Reshaping a nanobody against a helix-turn-helix regulator

The target was a helix-turn-helix transcriptional regulator from Rhodobacterales, possibly a single domain of it: MSKSFRDALLEALEANNVSLQKVAAETGVSYEQLKKLKQGKSRSTNVDDALRVANFFGMSLDEFLQDESAKLRSEIVDLFDRLSASERDYLLKSARGLVGDQDPSPDQSR

The starting nanobody was: QVQLVESGGGLVQVGGSLRLSCVVSGSILSLGNMGWYRQAPGKRREMVADIYIYGNTEYAGSVKGRFTISRDNAKKTSYLQMNNVKPEDTGVYYCRLMRRRQYWGQGTQVTVSS

The predicted pose of the binder on its target:
């Protein structure tokens, strides 16, 4: 699973409380290009600039673009689909136990 | 959870040497950029050395030629070799990891005495 470079950049900026100006200064990537990406006025950037930004955050470009939450959800579904009905039931009971003693659905009336 | 633990700090005489280590533990598949920062009393935390994911390094001008940063990705460890130490090297040394977000160690005290 992957996310857009823009989304990865925005997420990394927020997570680190770092300015676009600092990223541009440290990477040598044009501040104006990064600003256009953040504002949604540009859809893409070149691979060299994307690599430099990813490396600023200590990652390869592939790692930078990974949506870890979506990857985990996809893996759980794949594992679940490979289980027998009794194994699925056991897994669900175990997970409910880990979440806690109270387990009412919040989206329905009591 | 990701944890950074520094070790190797202590008292060292002017002109001496000291080696700091930073071990990264927790659920992290690969190391990112690692670095060492320091803070003297009443001063701002400043960069000492950085080592990037592909092995290139950067140093503060005040330590260039005297300090060497290195990494061992298999041990998830960063090292700072401090040679020919000076009184101005005194301070708390913090390990820094950048991998999607910034992580800091608790710091280790280095005191340079005459």
């Amino acid at each position: 699973m992957s996310k857009s470079f823009r989304d990865a950049l925005l997420e990394a900026l927020e997570a680190n409380n770092v300015s676009l100006q600092k990223v541009a200064a440290e990477t040598g990537v044009s501040y104006e290009q990064l600003k256009k990406l953040k504002q949604g006025k540009s859809r893409s950037t070149n691979v060299d600039d994307a690599l430099r930004v990813a490396n600023f955050f200590g990652m390869s470009l592939d790692e930078f673009l990974q949506d870890e939450s979506a990857k985990l959800r996809s893996e759980i579904v794949d594992l679940f689909d490979r289980l027998s009905a009794s194994e699925r039931d056991y897994l669900l009971k175990s997970a409910r136990g880990l979440v806690g003693d109270q387990d009412p659905s919040p989206d329905q009336s009591r | 959870q990701v944890q950074l633990v520094e070790s190797g700090g202590g008292l060292v005489q002017v002109g001496g040497s000291l080696r700091l280590s930073c071990v990264v533990s927790g659920s992290i598949l690969s190391l990112g950029n690692m670095g060492w920062y320091r803070q003297a009393p009443g001063k701002r935390r400043e960069m000492v050395a950085d080592i990037y994911i592909y092995g290139n390094t950067e140093y503060a001008g005040s330590v260039k030629g005297r300090f060497t940063i290195s990494r061992d990705n298999a041990k998830k460890t960063s090292y700072l070799q401090m040679n020919n130490v000076k009184p101005e090297d005194t301070g708390v040394y913090y390990c820094r990891l950048m991998r999607r977000r910034q992580y800091w160690g608790q710091g280790t005290q280095v005191t340079v005495s005459s």

Residues are numbered sequentially along each chain, without an antibody numbering scheme. All structures and binding effects described here were computed, and none was measured in a laboratory.

The site centered on target Asn55, Phe56 and Phe57, in a helix, and the following loop at Gly58 and Met59, with Asn16 and Glu63 nearby. The nanobody's CDR1 loop made hydrogen bonds through Ser30 and Asn33, CDR2 packed through Ile53 and Tyr54, and CDR3 contributed Met98, Arg99, Arg100 and Gln102. Each mutant was built on, and compared with, the best design so far, called the template.

1. M98Y, R99I and R101L, all in CDR3, gave a mutant expected to be a weaker binder. In the template, Met98 packed against target Asn16 and Phe57, Arg99 formed a salt bridge with target Glu63, and Arg101 only grazed the surface. The mutant could not be placed reliably, so the cause remained open.

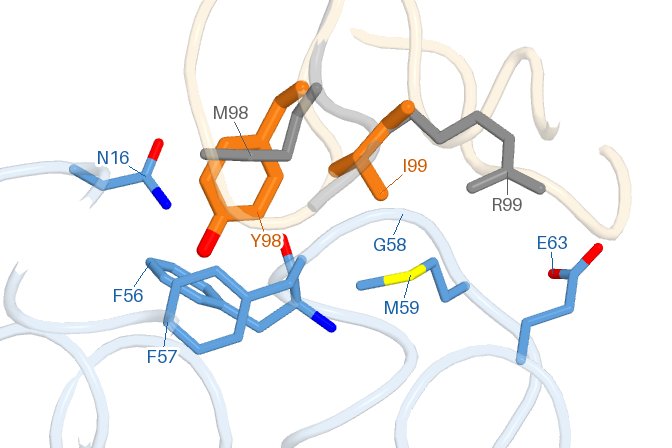
M98Y and R99I laid onto the template's pose near target Asn16, Phe57 and Glu63, with old side chains gray, new ones orange and target residues blue. In every panel, a dashed line is a polar contact in that particular model; the description keeps to bonds found in a majority of the models.

2. With L29S in CDR1 and Y52W in CDR2, the nanobody was far more likely to bind, by the model. Neither original residue had a steady contact. The pose shifted, and Trp52 lay against target Lys22, Glu26 and Phe56, while Ser29 brushed the target's Gly58 loop. Binder Tyr54 and Asn56 also reached target Glu26. The broad indole ring plausibly covered more surface, although the replacements were not tested separately. This mutant became the template.

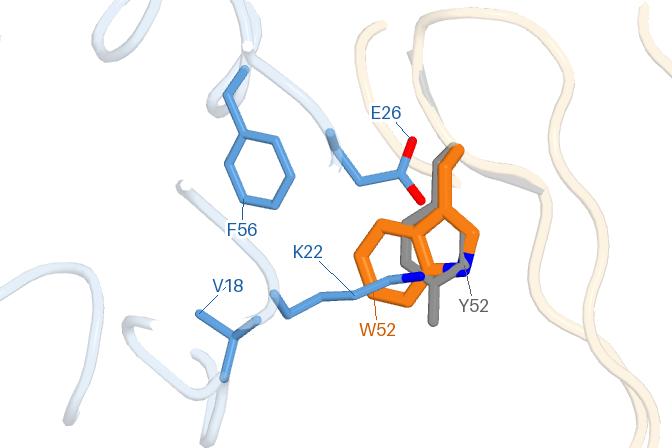
Y52W with target Lys22, Glu26 and Phe56, the old binder laid onto the new pose.

3. N33F and Y54H were predicted to weaken binding greatly. Binder Asn33 had hydrogen-bonded to the backbone of target Phe56, and Tyr54 had rested on target Glu26. No dependable pose emerged. A phenyl ring cannot make that hydrogen bond and may have crowded the helix.

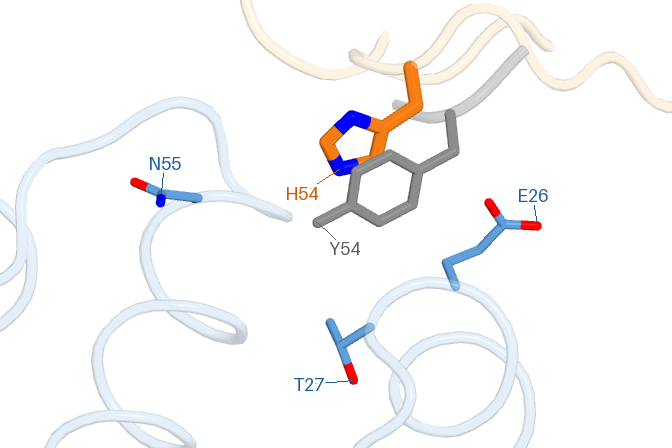
Y54H beside target Glu26, Thr27 and Asn55.

4. I53V in CDR2 with R99G in CDR3 yielded an expected stronger binder. Val53 kept its packing on target Phe56 but left Asn55. Gly99 retained a backbone hydrogen bond to target Asn16, giving up arginine's bond to target Gly58 and salt bridge with Glu63. Meanwhile binder Tyr54 moved from target Glu26 to Thr27 and Arg52. Smaller side chains may have let the loops settle better, and both were carried forward.

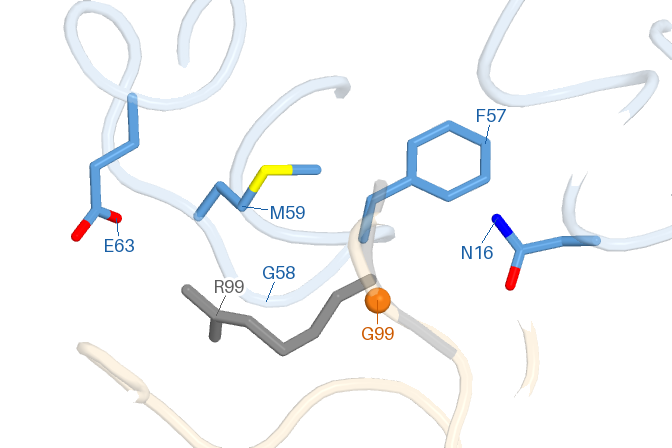
R99G with target Asn16, Gly58 and Glu63.

5. N56T, G99D and R100N made binding much less likely in the model, which found no convincing pose. The replacements shortened the reach of binder Asn56, which had hydrogen-bonded to target Glu26, and removed Arg100's salt bridge with target Glu68. Asp99 also added negative charge near an acidic region, a possible further cost.

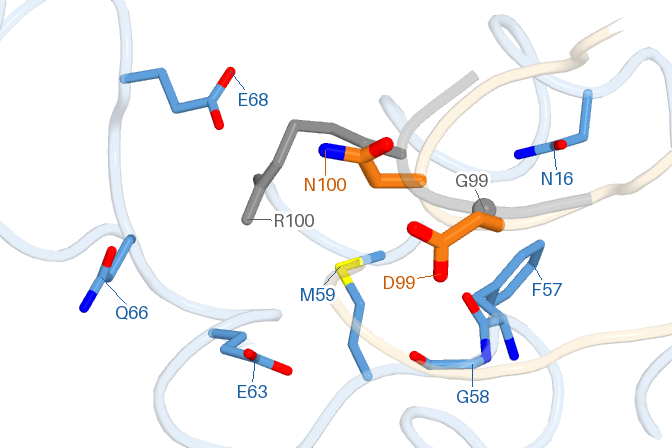
R100N and G99D laid onto the template's pose near target Asn16, Glu63 and Glu68.

6. The mutant carrying Y54Q and R100F was expected to be a far weaker binder. Tyr54 had packed on target Thr27, Arg52 and Asn55 and hydrogen-bonded to the latter two, whereas Gln54 bonded only to the backbone of target Glu26. Phe100 packed on target Met59, Glu63 and Lys71, but could not reproduce arginine's salt bridge or hydrogen bond.

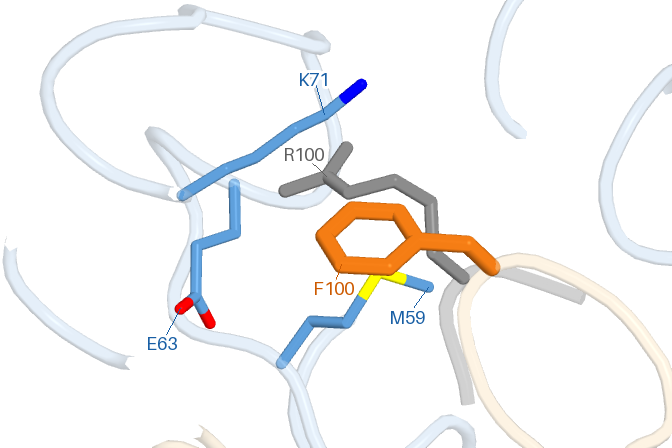
R100F with target Met59, Glu63 and Lys71, the old binder laid onto the new pose.

7. For W52L, Y54E and R100Y, predicted binding fell sharply, and the pose was uncertain. Both CDR2 rings that lay on the target's helices were removed, along with the positive charge facing target Glu68. Any of these losses could have contributed.

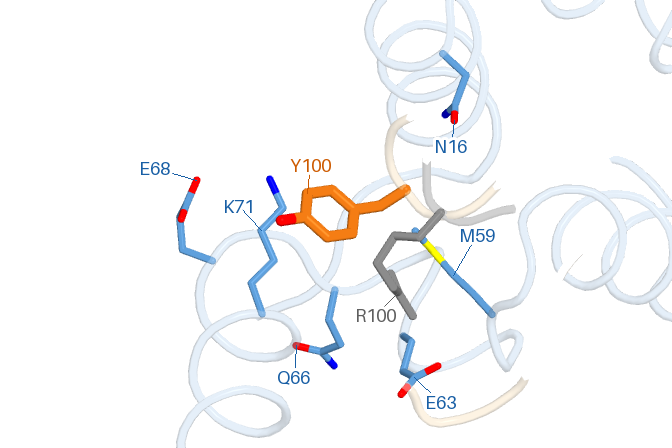
R100Y near target Met59, Glu63 and Glu68.

8. S29D and G32Q in CDR1 left the nanobody far less likely to bind, by the model, with no settled pose. Ser29 had by then gained a hydrogen bond to target Glu63, which aspartate would tend to repel. Gly32 lightly touched target Phe56 through Gly58, where a side chain may have lacked room.

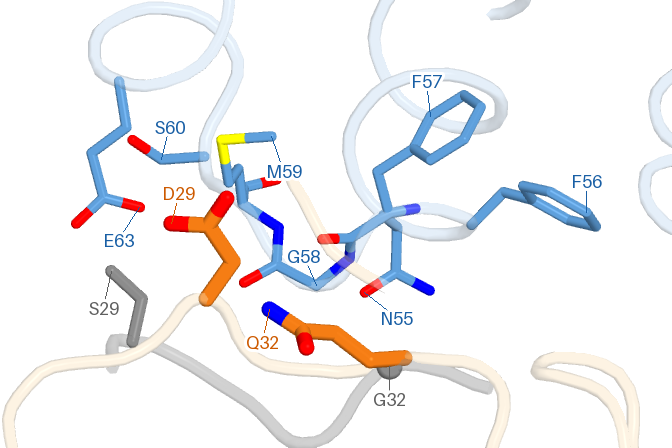
G32Q and S29D laid onto the template's pose near target Phe56, Gly58 and Glu63.

9. A much weaker binder was predicted from G32E and G99L. Both replacements put side chains on glycines close to the target, Gly32 by its Phe56 and Gly99 bonded to its Asn16. Crowding or altered loop shape was plausible, but there was no trustworthy pose to check.

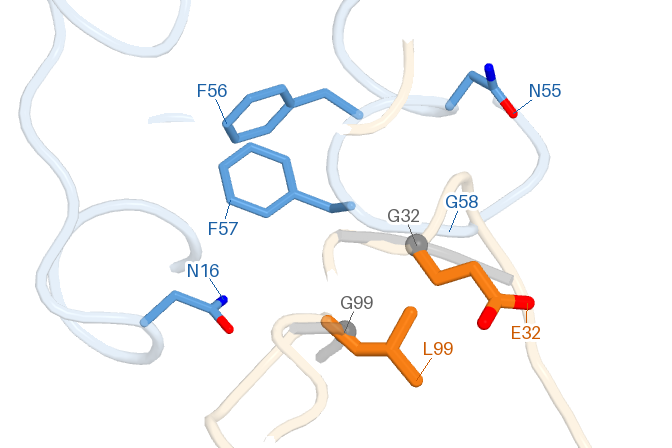
G99L and G32E laid onto the template's pose near target Asn16, Phe56 and Gly58.

10. S30D in CDR1 and Q102H in CDR3 greatly lowered the modelled likelihood of binding. Ser30 had only skimmed target Asn55, Gly58 and Met59, and Gln102 had packed on target Asn16. The mutant lacked a reliable pose, and these modest contacts did not explain so large an effect.

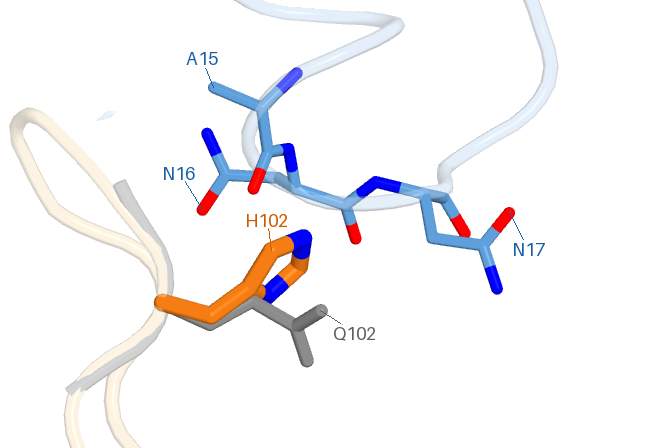
Q102H laid onto the template's pose near target Ala15, Asn16 and Asn17.

11. Combining N33G, E58D and M98L, one in each CDR, produced an expected stronger binder. Gly33 bonded to the backbone of target Phe56 through its own backbone. Asp58 kept the salt bridge with target Lys22, still near the like charge of target Glu26, and Leu98 preserved packing on target Asn16, Val18 and Phe56. Binder Ser30 and Arg96 gained hydrogen bonds to the target backbone at Gly58 and Asn16, respectively, while Tyr54 lost its bond to target Arg52. The shorter residues perhaps allowed a closer fit. All three entered the template.

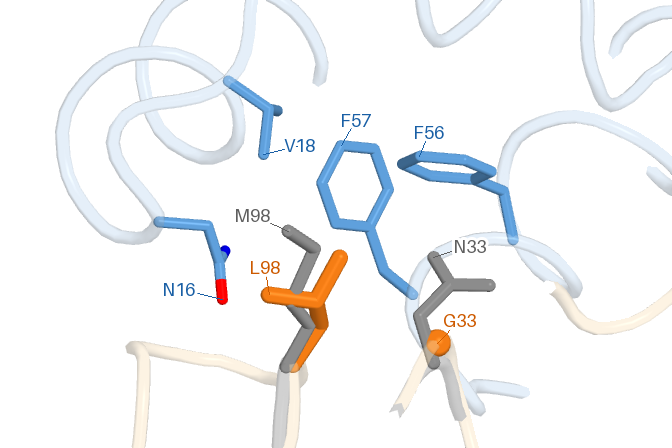
M98L and N33G with target Asn16, Val18 and Phe56.

12. Y54D and L98M were expected to make a far weaker binder. Asp54 lost tyrosine's contacts and sat near the like-charged target Glu26, and binder Gly33 lost its backbone bond. Met98 kept leucine's contacts and added target Phe57. Since methionine had served in earlier templates, the aspartate was the likelier cause.

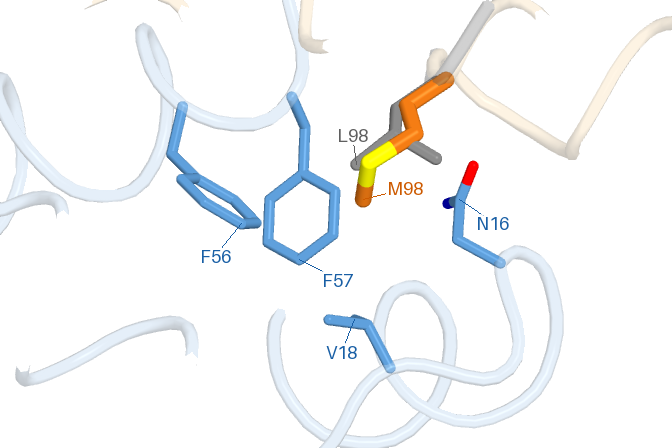
L98M with target Asn16, Val18, Phe56 and Phe57.

13. Y54G with G99R was less likely to bind, by the model. Arg99 restored the salt bridge with target Glu63 and the bond to target Gly58, but Gly54 made no steady contact, and binder Gly33 came away from target Phe56. The recovered ion pair apparently did not offset these losses.

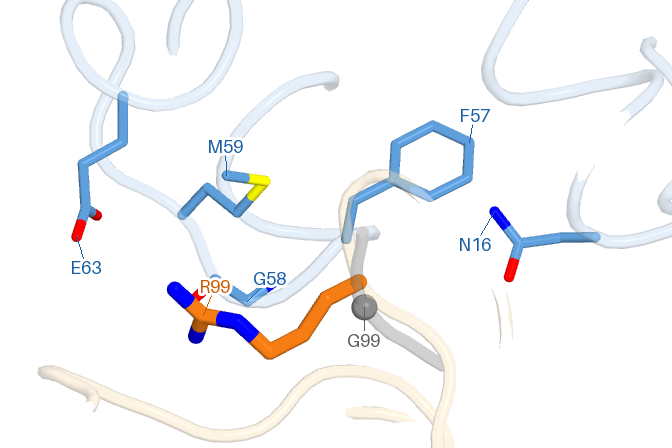
G99R with target Asn16, Gly58 and Glu63.

14. After G32Y and R100Y, expected binding was much weaker and no clear pose remained. A bulky ring replaced the glycine beside target Asn55 through Gly58. Another displaced Arg100, whose guanidinium group was well suited to its hydrogen bonds with the target backbone at Glu63 and Gln66.

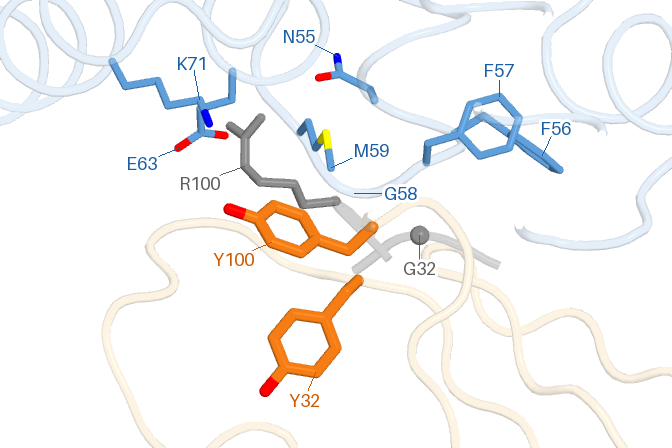
R100Y and G32Y near target Phe56, Gly58 and Glu63.

15. L31V, Y54I and R101E gave a predicted weaker binder. Binder positions 31 and 101 were marginal contacts before and after. Ile54 packed on target Glu26 instead of Thr27, Arg52 and Asn55, and had no hydroxyl for bonding to Asn55, suggesting that hydrophobicity alone was insufficient there. Binder Ser30 also lost its hydrogen bond.

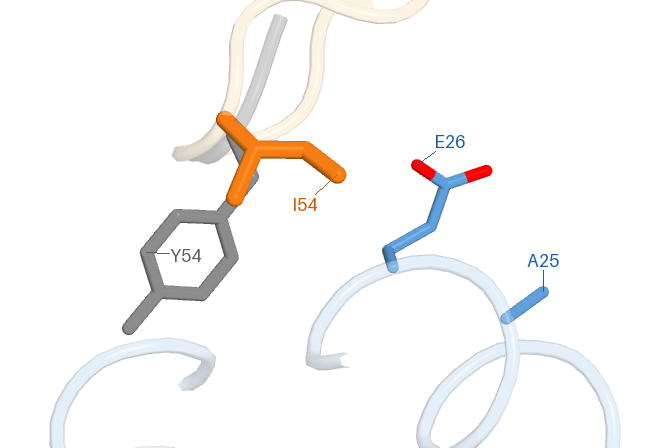
Y54I with target Ala25 and Glu26, the old binder laid onto the new pose.

16. The model rated the G32R and G33S mutant far less likely to bind. Arg32 packed on target Gly58, and Ser33 still bonded to the backbone of target Phe56. However, binder Ser30 lost its bond and Tyr54 no longer packed on target Arg52 or Asn55, as though the added bulk had displaced neighboring contacts.

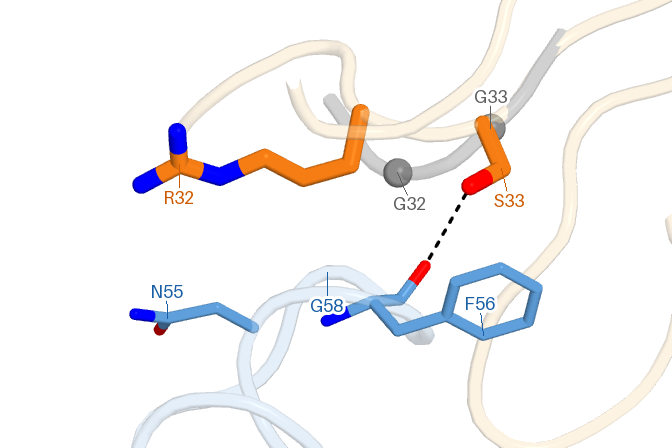
G32R and G33S with target Asn55, Phe56 and Gly58, the old binder laid onto the new pose.

17. L31F and G99Y were expected to weaken binding. Phe31 remained peripheral, while Tyr99 gained packing on target Gly58 and Met59 and a hydrogen bond to Glu63. Although binder Tyr54 regained its bond to target Arg52, binder Ser29, Gly33 and Arg96 all lost theirs. The new contacts seemed to come at the expense of the surrounding fit.

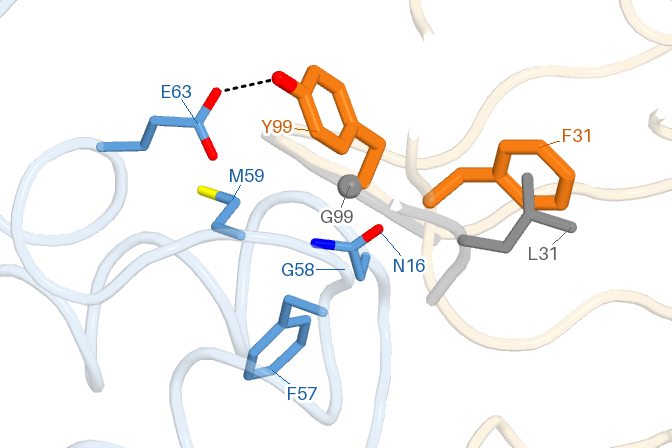
G99Y and L31F with target Asn16, Gly58, Met59 and Glu63.

18. S30L, G99I and R100E made a far weaker binder, as predicted by the model. In a shifted pose, Leu30 packed on target Asn55, Gly58 and Met59, and Ile99 on target Asn16 and Phe56, each in place of a hydrogen bond. Glu100 had no lasting contact, consistent with repulsion by target Glu63 and Glu68. Binder Asp58 also lost its salt bridge.

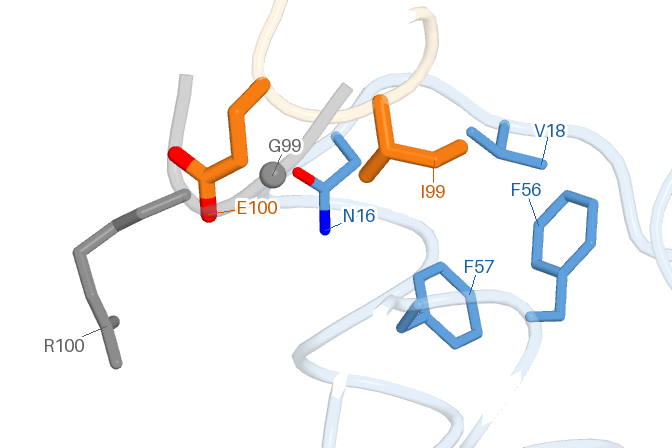
R100E and G99I with target Asn16, Val18 and Phe56, the old binder laid onto the new pose.

19. With R96T and R101W in CDR3, modelled binding became much less likely, and no pose was well supported. Threonine was probably too short to keep Arg96's bond to the backbone of target Asn16, and tryptophan added bulk where Arg101 had just grazed target Ala15 and Asn16.

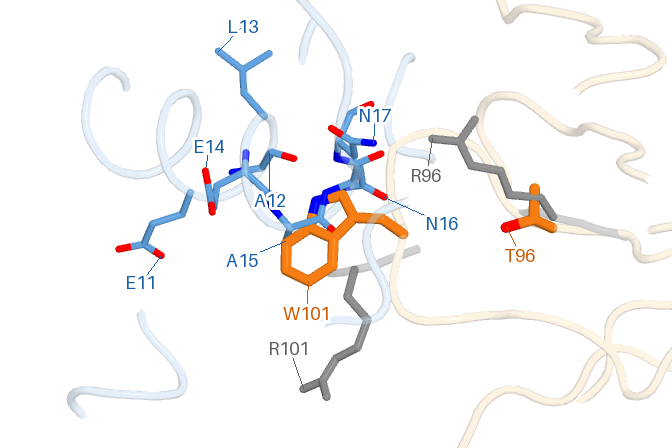
R101W and R96T laid onto the template's pose near target Glu14, Ala15 and Asn16.

The best design was mutant 11, carrying L29S, N33G, Y52W, I53V, E58D, M98L and R99G. Its interface was confidently modelled, and it was expected to be a far stronger binder than the starting nanobody.

Its sequence was: QVQLVESGGGLVQVGGSLRLSCVVSGSISSLGGMGWYRQAPGKRREMVADIWVYGNTDYAGSVKGRFTISRDNAKKTSYLQMNNVKPEDTGVYYCRLLGRRQYWGQGTQVTVSS

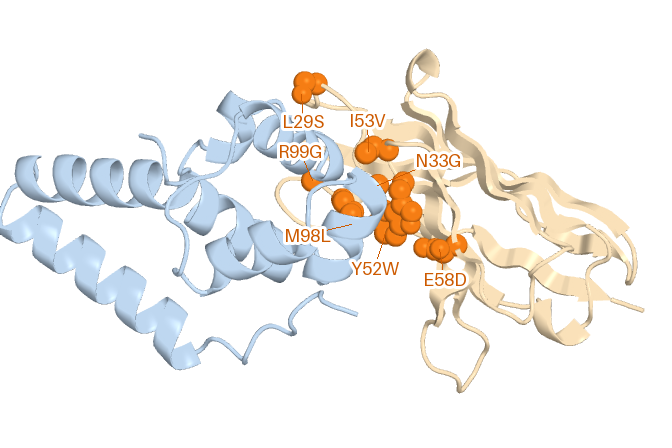
The final complex, with the target pale blue, the binder pale orange and side chains that differ from the start as orange spheres.

For this target, the predictions favored aromatic residues in CDR2: Trp52 across target Lys22, Glu26 and Phe56, and Tyr54 against target Thr27, Arg52 and Asn55. Compact hydrophobic Val53 and Leu98 completed the packing around target Phe56. Glycine was preferred at binder positions 32, 33 and 99, close to the target, with the last two bonding through their backbones.

The favored polar contacts paired binder Ser29 with target Glu63, Ser30 with target Gly58, Asn56 with target Glu26, and Asp58 with target Lys22. Binder Arg96 and Gln102 held target Asn16, while Arg100 faced the acidic stretch from target Glu63 to Glu68. The predictions argued against replacing Tyr54 or Arg100, enlarging the glycines, or adding acids at binder positions 29, 54 or 100. Because every mutant combined replacements, these preferences remain inferences about individual positions.